# Tuning a minibinder against a Meloidogyne javanica RING-type protein

The target was a RING-type domain-containing protein, possibly just one domain of it, from the root-knot nematode Meloidogyne javanica. The site was a mostly helical surface with both hydrophobic and polar side chains.

Target sequence: MNWIHCNKCSSVPATGKCFFWLTSCGHVFCGECAGIEKGSIVHGTTNSVSCFVCHHNVKAVQIRRGMDQSAAVLFRPPNELLQKLSQFYKIGEIIKFQAWQFASFQRLRQGKDTSQEVYYKQLLQKKDRDLEKALEENKRLNTLLESKEKEIRQLSQQQKE

Starting minibinder, 63 residues in three helices: SLEKEVLRLAVNMHQEYMQASNQEEMLAVVAKYAPKVEEFKDDPKLYKWGQKIVDIHREAALN

Modelled complex:
Amino acid sequence: MNWIHCNKCSSVPATGKCFFWLTSCGHVFCGECAGIEKGSIVHGTTNSVSCFVCHHNVKAVQIRRGMDQSAAVLFRPPNELLQKLSQFYKIGEIIKFQAWQFASFQRLRQGKDTSQEVYYKQLLQKKDRDLEKALEENKRLNTLLESKEKEIRQLSQQQKE
Amino acid sequence: SLEKEVLRLAVNMHQEYMQASNQEEMLAVVAKYAPKVEEFKDDPKLYKWGQKIVDIHREAALN
């Protein structure tokens, strides 16, 4: 499972060329999307970034092996959370971070605009409603047709008599 | 303990959620687990926490 990925461009650490940053608002960006150049990196310092998801200027720390433990816990495998019963509130925060990162990765990895999926869902719903209306109208017209056919038979019989 | 039970429920839902392939599957996991939180109705603290975890997953999947 991979919850370390850029929330803007979906790049992952395995690509090997980017440092990754955790924002104080709980989002993750590669250095390029965070606007942090390699030459301006100072060990152990926080940087100010504009969060592409929250639209706020926030602080960010580099995701690295020596990072503060209070932030590092966000990246632990879910099965390890069962061992932290005394930190109930913190476990909820960790789950929130991981659930949102996973959903973000699914949206970005599929390469499709969420708007495109929403558009097709809405289009299908509209077509379903239109089909229902057409079927109702077809039933109404058939009933009317049967009524008119009966009327014509009655008039035809009267004319022969 | 009930605390351990609600935590296990949350982690189990979370693990299954993270194996989903798309939004529909994520929401199906939420729908599967949401009723199980009702088992904690008599402990308001645990019940509220469990519902929060379910809501977190639902909100994440929908956004």

Initially, binder helix 1 lay along target residues from P78 to F102, helix 2 met F102, A103 and Q106, and helix 3 ran from F88 to W100. Every structure and binding outcome here was computed, and none was measured. Each round mutated the best design so far and was judged against it.

## Helix 3 and the loop after helix 1

Round 1 made S21->G and I56->W, and the modelled interface improved. The tryptophan kept isoleucine's contact with target K96 and added G92, where the lack of a side chain plausibly left room for a broad ring. Binder position 21 stayed at the fringe, near target Q106 and Q110. The effects could not be separated, and both mutations were carried forward.

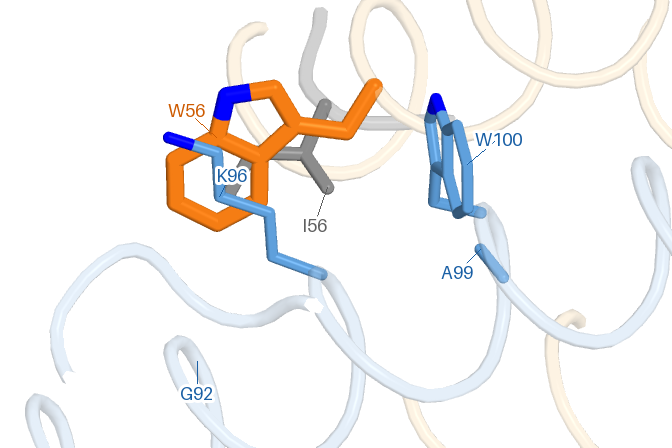
I56->W beside target G92, K96, A99 and W100, with the old side chain gray, the new one orange and target residues blue. Here and below, any dashes link polar atoms that lie close in one sampled model; only those that persist from model to model count as bonds in the text.

Round 2, A20->V with Q23->E, was predicted to impair binding. Binder A20 had hydrogen-bonded to target Q106 through its backbone, while Q23 had grazed target Q110. A branched valine may have strained the loop, but the variant could not be placed reliably.

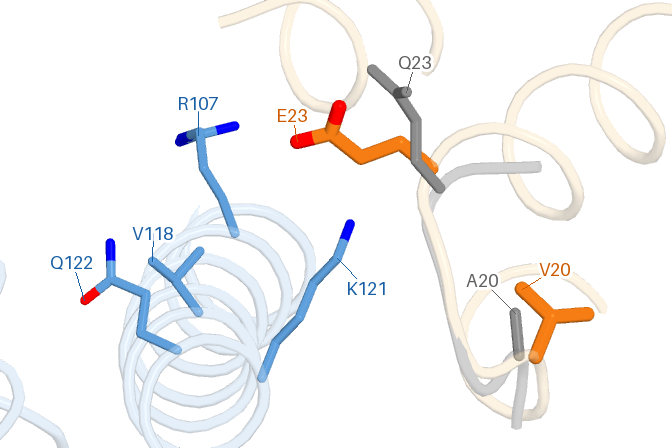
Q23->E and A20->V, with target R107, V118, K121 and Q122.

Round 3 combined K4->M with the reversion G21->S and gave a poorer predicted binder. Binder K4 had rested against target L85, and G21 had skimmed Q106 and Q110. With the new arrangement uncertain, the contacts offered no explanation.

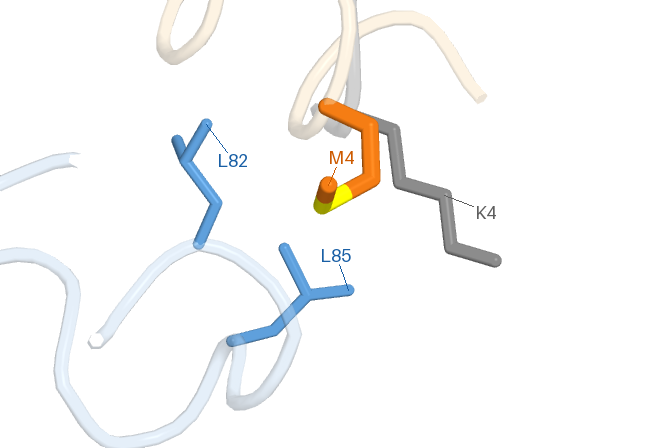
K4->M near target L82 and L85.

In round 4, I53->Y and A60->I were strongly disfavored by the calculation. Binder I53 had lain on target I95, and the backbone of A60 had hydrogen-bonded to target R107. No dependable complex emerged, perhaps because the added bulk held helix 3 away from the target.

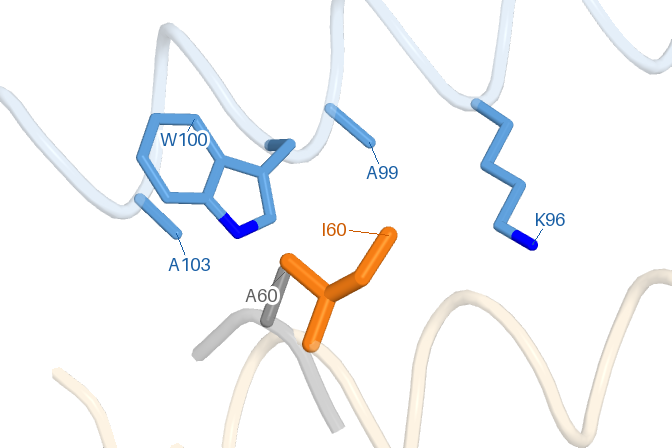
A60->I among target K96, A99, W100 and A103.

## Helix 1 and the edges of the interface

Round 5 introduced E3->D, L7->F and Y17->H, and the modelled interface deteriorated. Binder L7 had nestled among target L85, F88 and I91, Y17 had covered A99 and F102, and E3 had only brushed F88. A smaller, polar histidine may have suited its hydrophobic patch less well, though the variant's placement was unresolved.

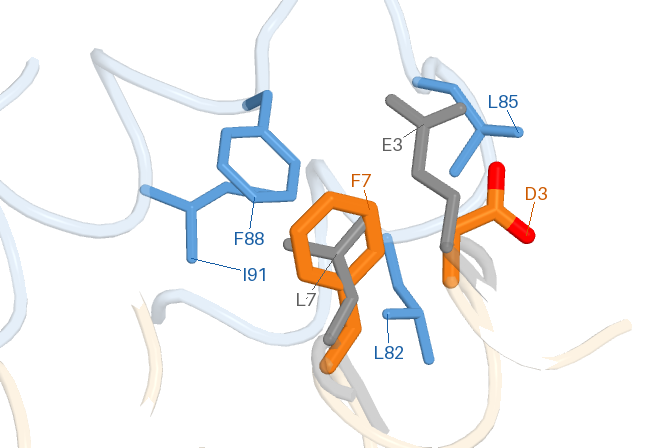
L7->F and E3->D, with target L82, L85, F88 and I91.

Round 6 tried Q15->E, N22->R and A61->V, yielding a much poorer predicted binder. Binder Q15 had contacted target N79, while N22 had lightly touched Q106 and Q110, and A61 had skirted A103 and R107. New charges or extra bulk could have been responsible, but there was no trustworthy structure to distinguish them.

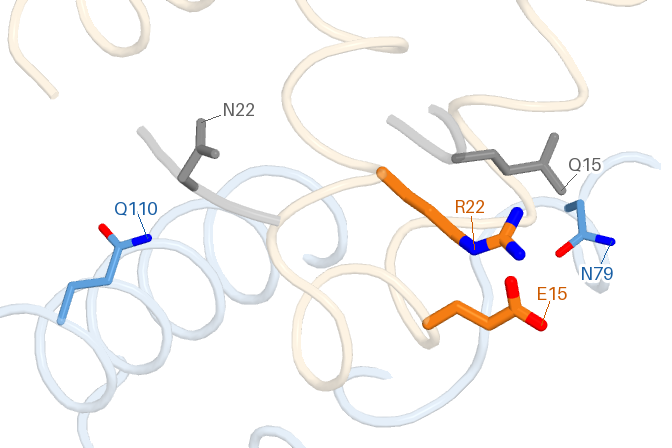
Q15->E and N22->R laid onto the earlier design's pose, with target N79 and Q110.

Round 7's Y17->F, N22->L and N63->Y were predicted to impair binding severely. Binder Y17 had sat on target A99 and F102, whereas both asparagines had been peripheral, N63 near target W100 and R107. Replacing small polar loop residues with more hydrophobic ones was a possible cause, although no clear binding mode was found.

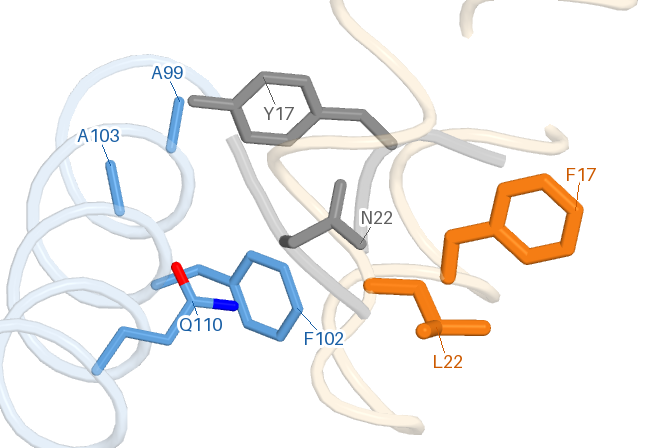
Y17->F and N22->L laid onto the earlier design's pose, with target A99, F102, A103 and Q110.

Round 8 brought L7->Y, H14->N and Y17->F, and the modelled interface improved greatly. Binder Y7 held on to target F88 and I91 but left L85. The smaller N14 retained only target I95, giving up P78, A99 and a hydrogen bond to Q98. F17 kept target A99 and F102 and added A103, a nonpolar patch that plausibly suited a ring without a hydroxyl.

Elsewhere, binder K4 shifted from target L85 to F88, while V6 lost F88 and Q15 lost N79. The gain therefore seemed to reflect fit more than the extent of contact. No mutation was isolated, and the contrast with round 7 showed how much the companions of Y17->F mattered. All three were kept.

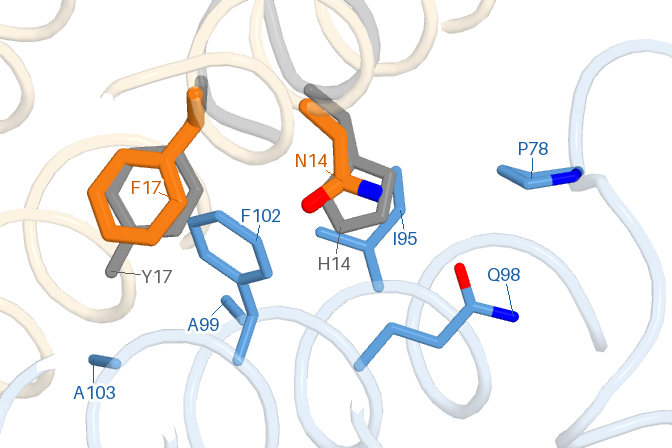
H14->N and Y17->F against target P78, I95, Q98, A99, F102 and A103.

In round 9, E3->N and L9->V were favored by the calculation. Neither position touched the target consistently before or after, so the contacts did not explain the gain. Both joined the best design so far.

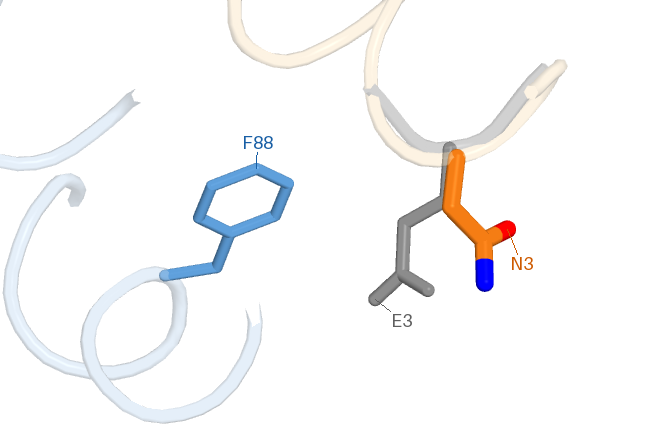
E3->N, with target F88.

## Around target I91 and I95

Round 10 paired V11->Y with F17->D, and predicted binding fell sharply. Binder V11 had been tucked among target P78, N79, L82 and I91, where tyrosine was probably too large. Aspartate also put a charge where F17 had covered a nonpolar patch. Either could have explained why the model found no convincing placement.

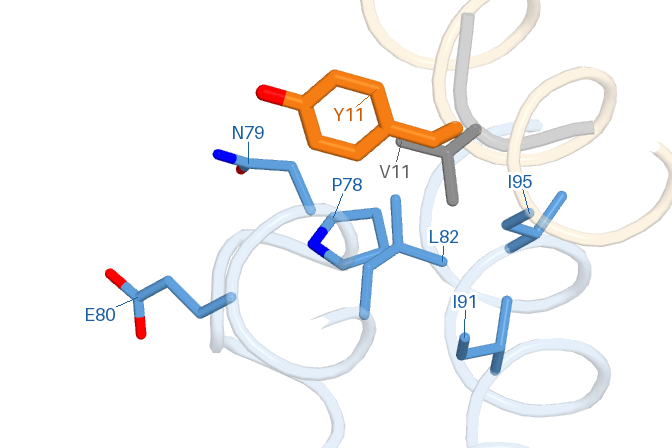
V11->Y laid onto the earlier design's pose, with target P78, N79, L82, I91 and I95.

Round 11, with A10->H, N22->I and I53->M, produced a far poorer predicted binder. H10 only grazed target I95, as alanine had, and I22 lost a faint contact with Q110. M53 pressed on target I95 and K96, where isoleucine had merely brushed G92 and I95.

Along helix 1, binder K4 and Y7 both lost target F88, R8 gained L82, and V11 traded N79 for L81 and I95. The new contacts apparently failed to compensate for uncovering F88.

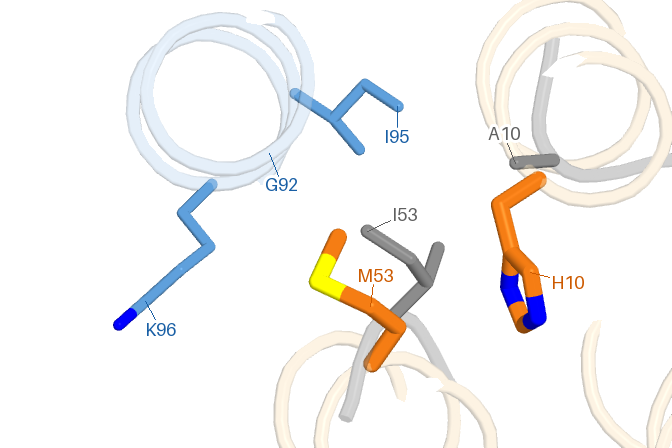
I53->M and A10->H near target G92, I95 and K96.

Round 12 combined K4->L with the reversions Y7->L and W56->I, and the calculation heavily disfavored it. Binder K4 and Y7 had shared target F88, and W56 had covered G92 and K96. Losing the aromatic rings was a plausible cause, though the new contacts could not be established.

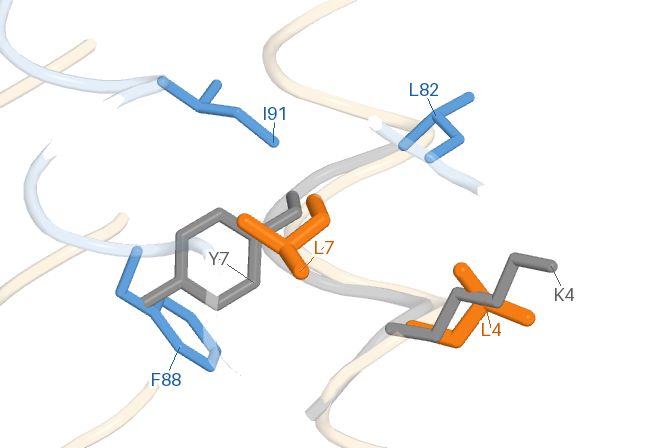
Y7->L and K4->L, with target L82, F88 and I91.

With V11->F and W56->Y in round 13, the modelled interface deteriorated badly. The complex was too uncertain to interpret, but phenylalanine may have crowded the space by target P78 and I91, and tyrosine may have covered G92 less fully.

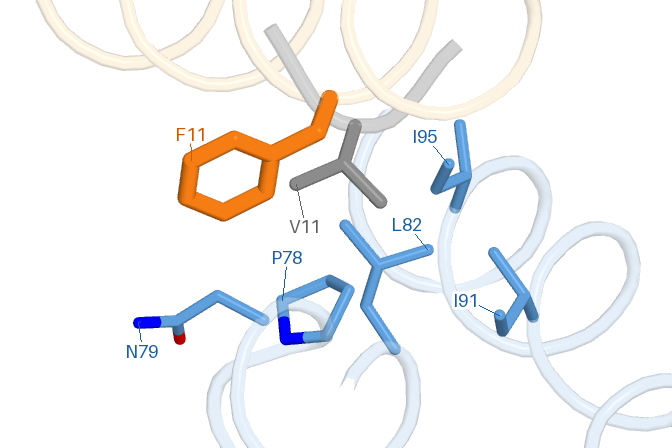
V11->F among target P78, N79, L82, I91 and I95.

## The middle of helix 1 and the loop

Round 14 made R8->E and A20->G, leaving predicted binding essentially unchanged. Binder E8 leaned on target L82, which arginine had only skimmed, and G20 preserved the backbone hydrogen bond to target Q106, which required no side chain. Neither mutation was kept.

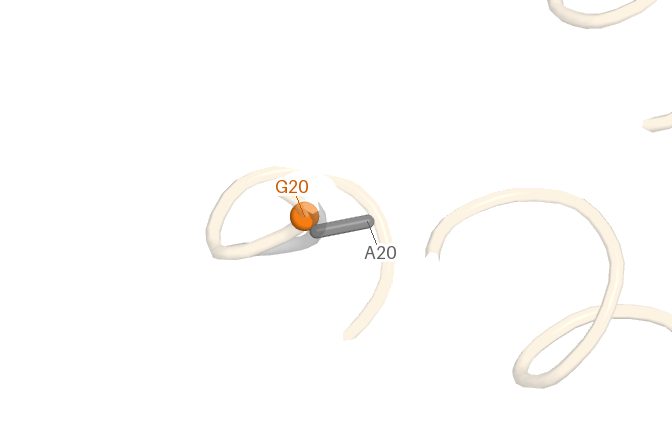
A20->G, with no target residue close enough to be drawn.

Round 15's R8->F, N14->E and A61->N were predicted to weaken binding greatly. Binder R8 and A61 had been marginal, but N14 had lain against target I95. A carboxylate beside that hydrophobic residue may have been costly, although no reliable structure supported the idea.

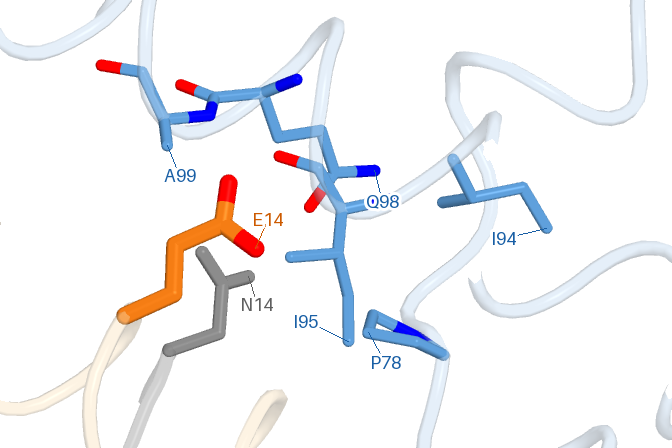
N14->E laid onto the earlier design's pose, with target P78, I94, I95, Q98 and A99.

Round 16 tested Y7->L, V11->I and G21->D, which the calculation strongly disfavored. These removed the ring against target F88 and I91, enlarged the side chain beside P78, and added charge near Q106. Any could have contributed, and the variant's position remained uncertain.

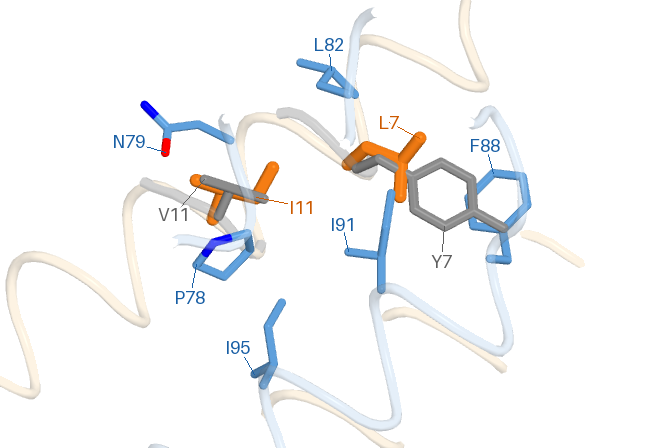
V11->I and Y7->L, with target P78, N79, L82, F88, I91 and I95.

## The whole interface

The best design came from round 9 and carried E3->N, L7->Y, L9->V, H14->N, Y17->F, S21->G and I56->W. It was a far better predicted binder than the start, with a confidently modelled interface.

Final sequence: SLNKEVYRVAVNMNQEFMQAGNQEEMLAVVAKYAPKVEEFKDDPKLYKWGQKIVDWHREAALN

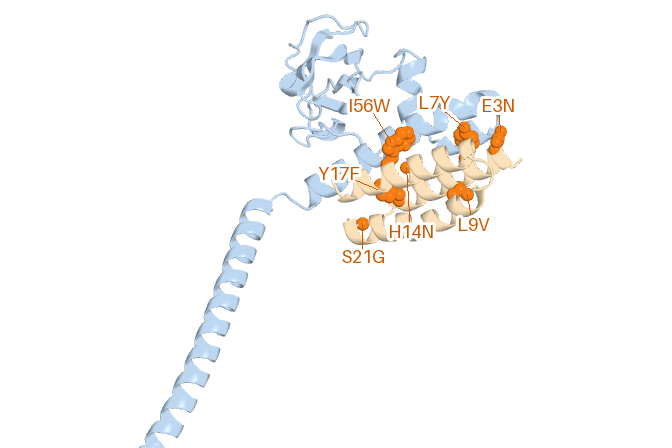
The final complex, with the target pale blue, the binder pale orange and side chains that differ from the start as orange spheres.

The predictions favored aromatic binder residues over the target's nonpolar surfaces: Y7 on F88 and I91, F17 on A99, F102 and A103, and W56 on G92 and K96. In the middle of helix 1 they favored compact, uncharged side chains, with V11 beside target P78 and I91, and N14 on I95.

Binder K4 helped cover target F88, M18 and M26 supplied flexible hydrophobic contacts around F102, and H57 met A99. Backbone hydrogen bonds held the polar end, from binder A20 to target Q106 and from A60 and N63 to R107.

The calculation disfavored variants with larger residues at binder positions 11, 53, 60 or 61, acidic residues at 14 or 17, valine at 20, or replacements for Y7, N22 or W56. Because mutations always came in groups, these preferences remained inferences about each position.